The binder, a nanobody, covers a mostly helical surface of small ribosomal subunit protein bS16 from Bdellovibrionales, where nonpolar side chains lie among charged ones beside a short loop.

Target sequence: MVVIRLARFGKKHLSLYRVTVADQKYAATGRYLEIVGHFNQIPKGKDVGLTLKMDRVNHWIKLGAKPTERVMGLIRKYEKTEQKT

Starting nanobody: QVQLQESGGGLVQAGGSLRLSCAASGSTSSINRMGWYRQAPGKEREFVAGILLKSITNYADSVKGRFTISRDNDTVYLQMNSLKPEDTAVYYCAAASRGYSFKESEFDYWGQGTQVTVSS

Predicted complex (target, then binder):
């Protein structure tokens, strides 16, 4: 089953994540089909904390990929930011 | 318990436009997706368009480029442009609280339908 999930990356103690499309059977930081976003849980200064390629997210969900609850939460957060502009 | 009420159906000439609305009432805070299905006489109900959260949209190939789905809180809209006689059907609003897909069996709540008739 294909899922859209967070994959932690970088060094220990970093709050950096890729939003990845991957087969559920592989480890979260292992094989993936596509990176569709990035999430920095603790952005500093002018850092952008969340980016999403929503056209790619939509594409994969249309094909049956299952977003995790954490990814659903990030989509909601992204949508709020777009509405306030 | 959620109740859905469609409006905006009617008779229109081919090439015309209609805007359908569907208002949800009741325990609506958990609704995460809404959509439109249609059923022509003697045919199975088919997917038309759906929206997950506020911006994740999907369309049947037969309506892509002509129909636009949007959502404002507990109301979903379907803007139907360049209508064709084959678009004639009863259009049903559907809603769900959990999951992520637009598969018909995953929708928990259904409206009573609104007739759309497109004349040649």
């Amino acid at each position: 089953m294909v899922v859209i999930r967070l994959a932690r990356f970088g060094k220990k103690h970093l709050s950096l994540y890729r939003v990845t499309v991957a087969d559920q059977k592989y480890a979260a930081t292992g094989r993936y089909l596509e990176i569709v976003g990035h999430f920095n849980q603790i952005p500093k200064g002018k850092d952008v904390g969340l980016t999403l390629k929503m056209d790619r997210v939509n594409h994969w969900i249309k094909l049956g990929a299952k977003p995790t609850e954490r990814v659903m939460g990030l989509i909601r957060k992204y949508e709020k930011t777009e509405q306030k502009t | 318990q959620v109740q859905l009420q469609e409006s905006g159906g009617g008779l229109v000439q081919a090439g015309g436009s209609l805007r359908l609305s569907c208002a949800a009432s009741g325990s609506t805070s958990s609704i995460n997706r809404m959509g439109w299905y249609r059923q022509a006489p003697g045919k199975e109900r088919e997917f038309v368009a759906g929206i997950l959260l506020k911006s994740i949209t999907n369309y049947a190939d037969s309506v892509k480029g002509r129909f636009t789905i949007s959502r404002d809180n507990d109301t979903v809209y379907l803007q139907m442009n360049s209508l064709k006689p084959e678009d004639t059907a009863v259009y049903y609003c559907a809603a769900a609280s959990r999951g992520y897909s637009f598969k018909e069996s995953e929708f928990d709540y259904w409206g009573q339908g609104t007739q759309v008739t497109v004349s040649s």

Residues are numbered sequentially along each chain, not by an antibody scheme. At the start, the binder's CDR2 lies across the target's helices, while Y100 in CDR3 rests on the loop. Every structure and effect described here comes from computational prediction rather than measurement. Each mutant is compared with the parent sequence, meaning the best design so far.

Would L52R with K54E, both in CDR2, help or hurt the interaction with the target?

Prediction: Hurt, badly. In the parent sequence, L52 lies against target I61 and M72, and K54 meets target E79 and Q83. The mutant cannot be placed reliably. A charge on the nonpolar patch and an acid beside E79 are both plausible causes.

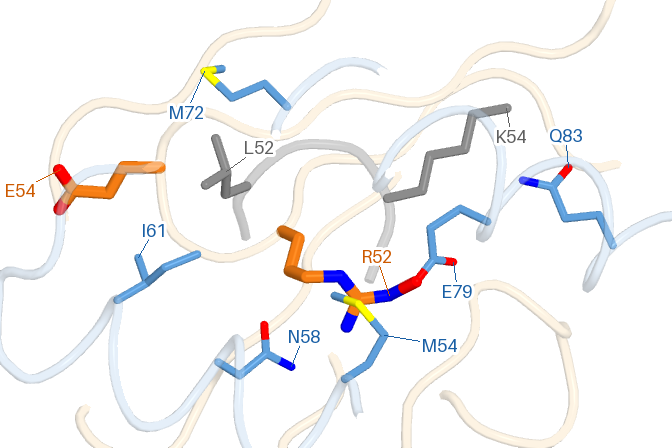
L52R and K54E near target I61, M72, E79 and Q83, with old side chains gray, new ones orange and target residues blue. Dashes in these pictures mark polar contacts in a single prediction; a bond that most other predictions lack is treated as absent in the text.

What is your call on L53D with I56V in CDR2: keep, cut, or indifferent?

Prediction: Cut; expected binding worsens sharply. Binder L53 covers target M72, I75 and R76, while I56 covers target M54, N58, I61 and I75. No convincing complex emerges, perhaps because aspartate is costly to bury and valine fills less space.

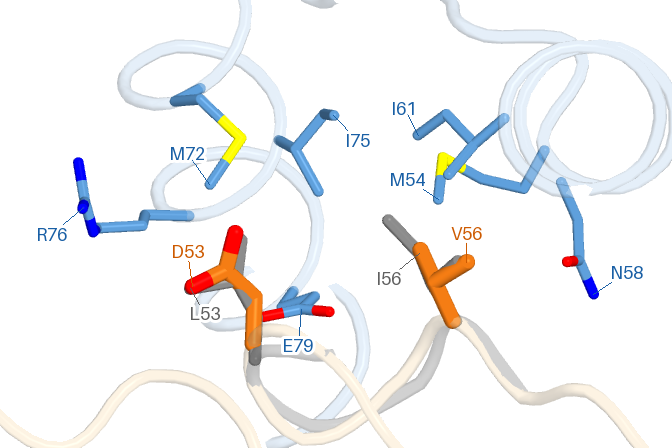
L53D and I56V overlaid on the parent's pose, near target M54, I61, M72 and I75.

Does N32R in CDR1 strengthen or weaken the complex?

Prediction: Strengthens it. The asparagine only grazes target M72. Arginine packs against it and forms a salt bridge with target E69, which apparently outweighs sitting near the target's positive R76. N32R joins the parent sequence.

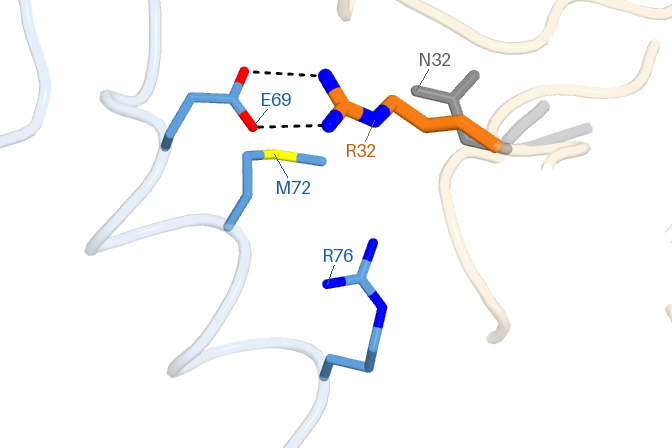
N32R with target E69, M72 and R76.

Would N58Q in the binder's CDR2 help or hurt?

Prediction: Neither, really. Both amides rest against target K62, so the extra length seems to add nothing. The parent sequence keeps asparagine.

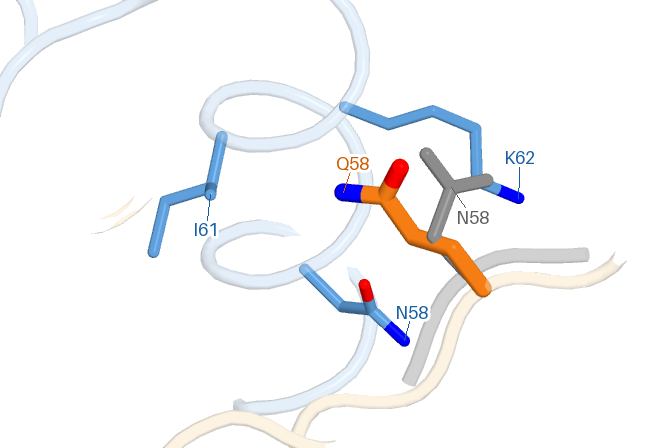
Binder mutation N58Q beside target N58, I61 and K62.

Keep, cut, or indifferent: L53F with K54R?

Prediction: Cut; modelled binding worsens. Phenylalanine touches the same target residues as leucine. Arginine keeps the backbone hydrogen bond to target E79 but shifts its packing to Q83. Elsewhere, binder Y100 gains target M72 and binder R32 moves clear of target R76, but binder L52 loses target I61. The bulkier pair may seat CDR2 less well.

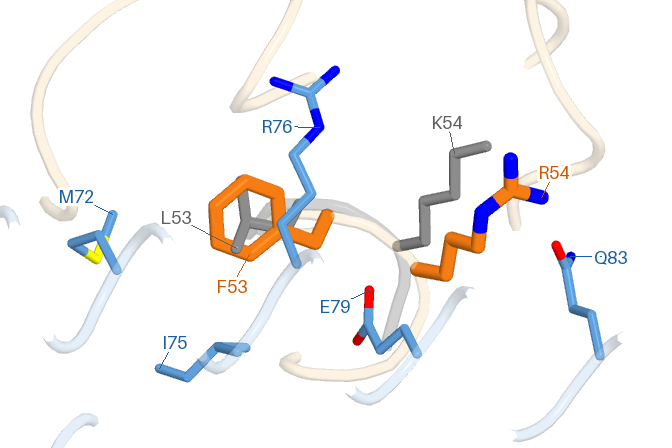
L53F and K54R with target M72, I75, R76, E79 and Q83.

Does T57D in CDR2 strengthen or weaken the complex?

Prediction: Does neither. Either residue merely brushes target N58 and K62, which may be why the charge is tolerated. Binder K54 picks up contact with target Q83 without evident benefit, and the mutation is left behind.

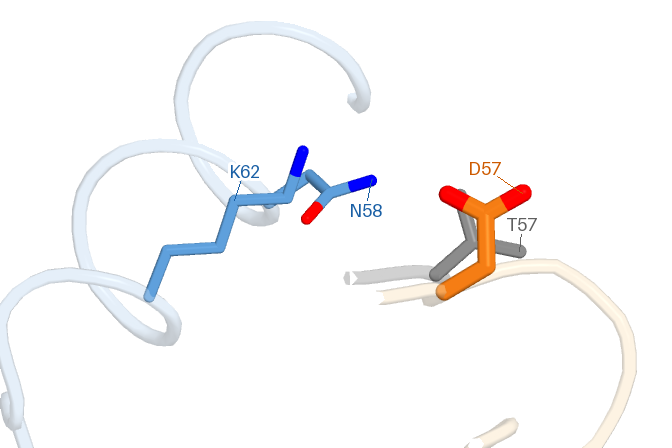
T57D next to target N58 and K62.

Would R32Q, K54R and S55G together help or hurt?

Prediction: Hurt, by a wide margin. The mutant has no dependable placement. Glutamine cannot make the salt bridge to target E69, and glycine lacks the hydroxyl that S55, in CDR2, bonds to target E79. Either loss could matter, as could the change at binder position 54.

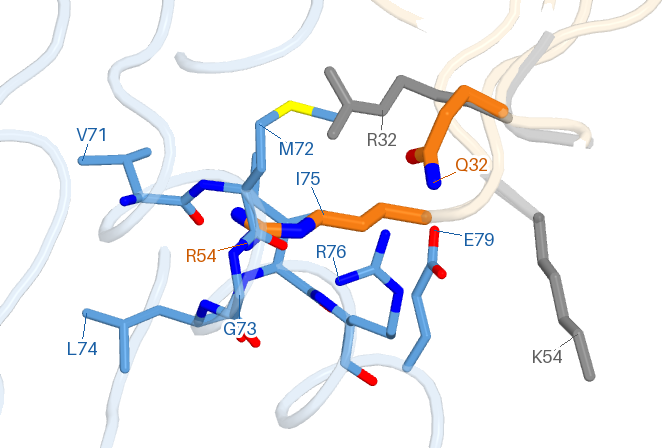
R32Q and K54R overlaid on the parent's pose, near target M72, R76 and E79.

What is your call on L52V with S55H: keep, cut, or indifferent?

Prediction: Cut; computed binding falls steeply. The docking becomes uncertain. Valine may be too short to span target I61 and M72, and histidine too large for serine's place against target E79.

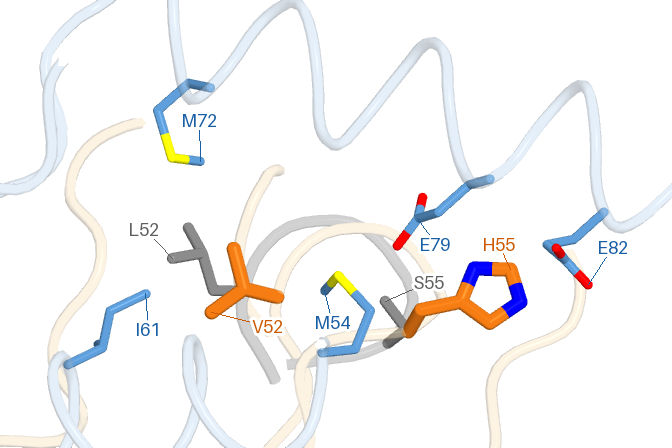
L52V and S55H with target I61, M72 and E79.

Do L52P, S55R and I56V strengthen or weaken the complex?

Prediction: Weaken it greatly. No clear binding arrangement remains. These mutations alter both binder residues touching target I61 and remove the hydroxyl facing target E79. Proline may also distort CDR2, but the effects cannot be separated.

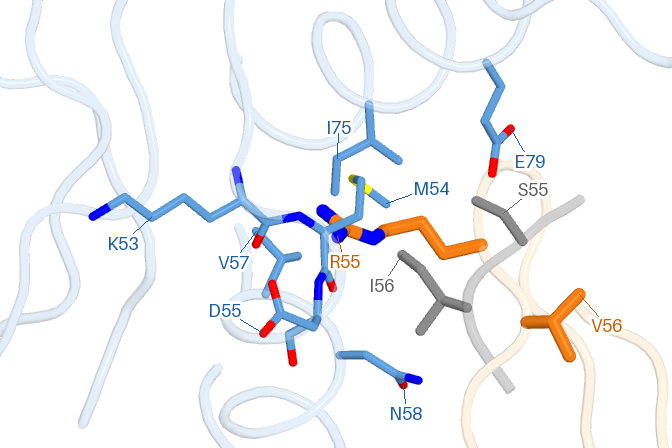
S55R and I56V overlaid on the parent's pose, near target M54, N58, I75 and E79.

Would Y100G in CDR3 help or hurt?

Prediction: Hurt, severely. The tyrosine lies along target A65, K66 and P67 and hydrogen-bonds to the backbone of target G64. Removing this side chain alone leaves the binder without a reliable position, suggesting that it anchors CDR3 to the target's loop.

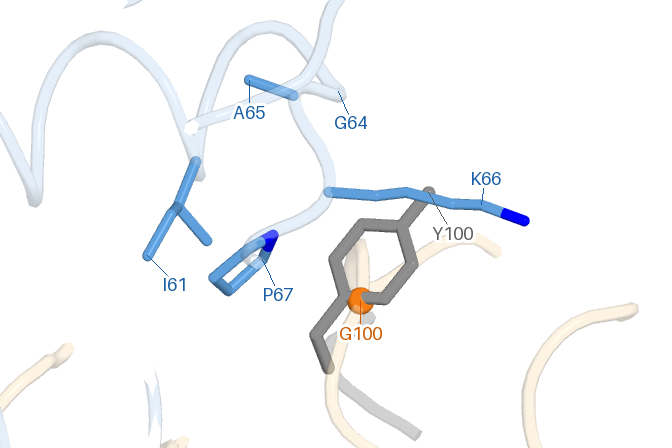
Y100G beside target G64, A65, K66 and P67.

Keep, cut, or indifferent: I56L with T57K?

Prediction: Keep; expected binding improves. Leucine still meets target M54, N58 and I75, though no longer I61. Binder K57 makes a backbone hydrogen bond to target N58, which threonine hardly reaches in the parent sequence. The loop may sit better, though neither mutation can claim that alone. Both are carried forward.

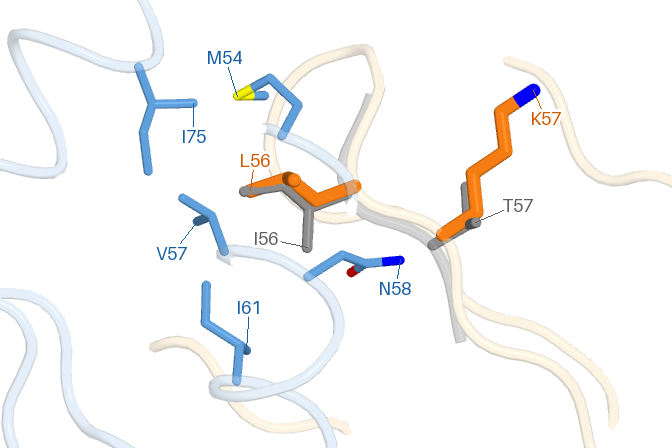
I56L and T57K with target M54, N58, I61 and I75.

Does R32K with N58Y strengthen or weaken the complex?

Prediction: Weakens it markedly. The modelled arrangement is unreliable. Lysine keeps the charge but may not reproduce arginine's fit with target E69 and M72, while tyrosine may crowd target K62.

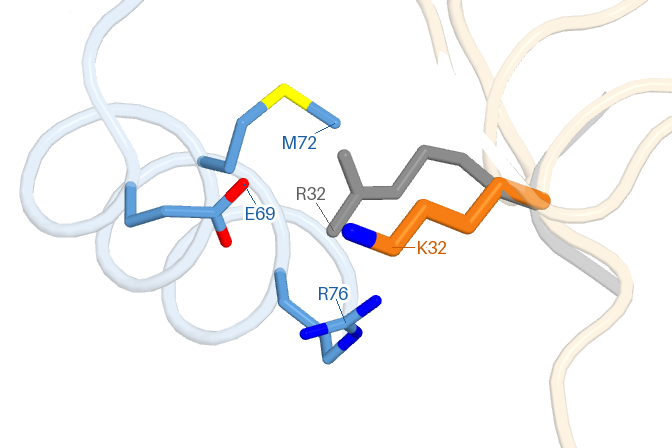
R32K with target E69, M72 and R76.

Would L52I with S55R help or hurt?

Prediction: Hurt, a great deal. The binder finds no well-defined seat. Isoleucine branches closer to the backbone and may fit target I61 and M72 poorly. Arginine complements the charge of target E79, but may be too long to replace serine's close hydrogen bond.

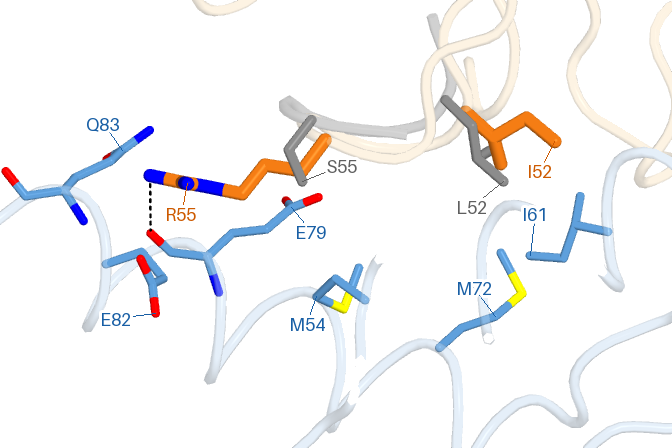
L52I and S55R near target I61, M72 and E79.

What is your call on R32Q, L53I and Y100S: keep, cut, or indifferent?

Prediction: Cut; modelled binding is far worse. Glutamine keeps target M72 and hydrogen-bonds to target R76, but gives up the E69 salt bridge. Isoleucine retains leucine's contacts and adds target E79. Serine touches only P67 of the target's loop. The lost ring and salt bridge are the likeliest causes, in line with the single mutations at those positions.

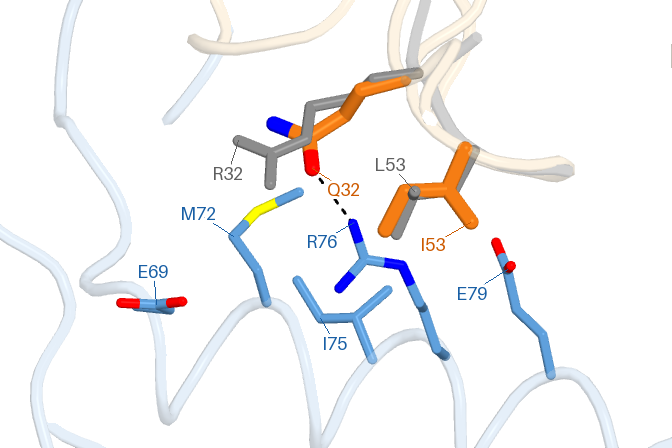
R32Q and L53I with target E69, M72, I75, R76 and E79.

Do M34F, N58Q and E106S strengthen or weaken the complex?

Prediction: Strengthen it. The contacts do not explain why. Binder positions 34 (CDR1) and 106 (CDR3) have no consistent contact with the target before or after, and Q58 rests on target K62 as asparagine does. Since N58Q alone is neutral in an earlier parent sequence, an indirect effect on the binder's loops is possible. All three are carried forward.

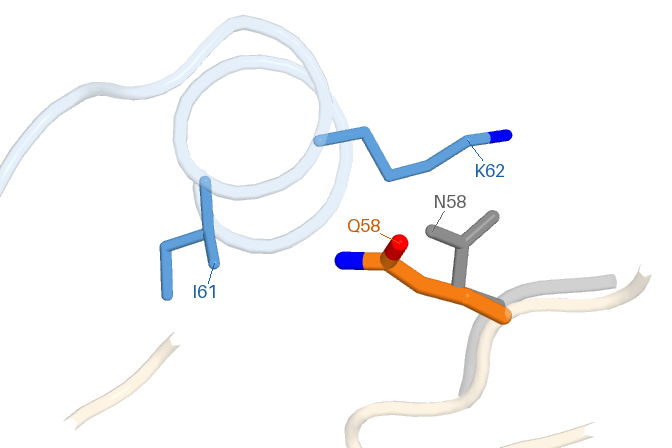
N58Q beside target I61 and K62.

Would S55A with L56F help or hurt?

Prediction: Hurt, heavily. No trustworthy complex results. Alanine lacks the hydroxyl that bonds to target E79, and phenylalanine may overfill leucine's space among target M54, N58 and I75.

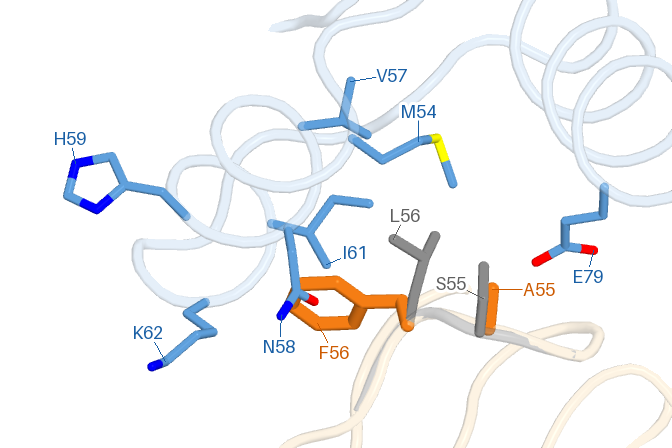
S55A and L56F overlaid on the parent's pose, near target M54, N58, I61 and E79.

Keep, cut, or indifferent: L52W with L56N?

Prediction: Cut; computed binding drops sharply. The binder's placement is again in doubt. Tryptophan may be too bulky against target I61 and M72, while asparagine brings a polar group to the target's nonpolar M54 and I75.

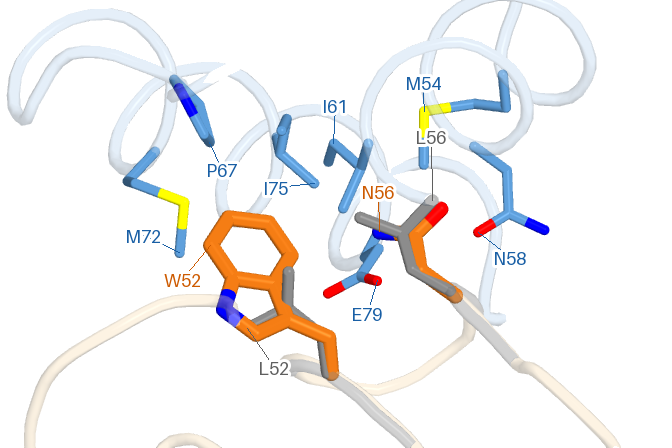
L52W and L56N with target M54, I61, M72 and I75.

The best design overall carries N32R, M34F, I56L, T57K, N58Q and E106S. It is predicted to bind far better than the starting nanobody, with a confidently modelled interface.

Final sequence: QVQLQESGGGLVQAGGSLRLSCAASGSTSSIRRFGWYRQAPGKEREFVAGILLKSLKQYADSVKGRFTISRDNDTVYLQMNSLKPEDTAVYYCAAASRGYSFKESSFDYWGQGTQVTVSS

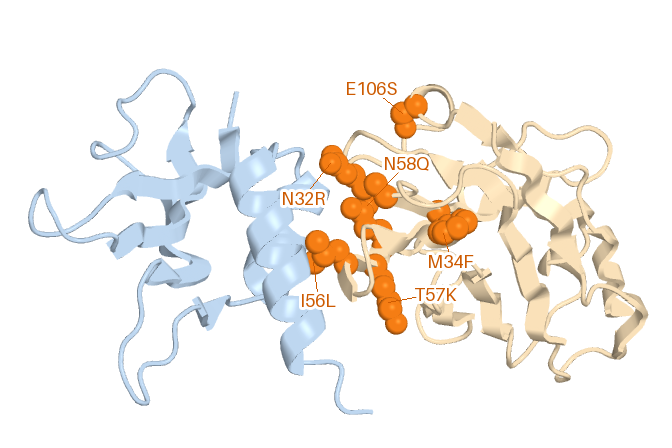
The final complex, with the target pale blue, the binder pale orange and side chains that differ from the start as orange spheres.

Against this target, the predictions favor medium-sized aliphatic side chains at binder positions 52, 53 and 56, all leucine in the best design, over target M54, I61, M72 and I75. Around that core they favor arginine at 32 to pair with target E69, tyrosine at 100 to cover the target's A65 to P67 loop, and lysine at 54 with serine at 55 against target E79. Single mutations support the choices at 32 and 100; the others rest on combined changes. Binder positions 57 and 58 look more forgiving, accepting either charge at 57 and either amide at 58.

The predictions argue against adding charge, polarity or large rings to the nonpolar core, shrinking Y100, or giving up R32. Every mutant that replaces binder L52 or S55 also fares far worse, though always alongside other mutations, so keeping both is the safer choice.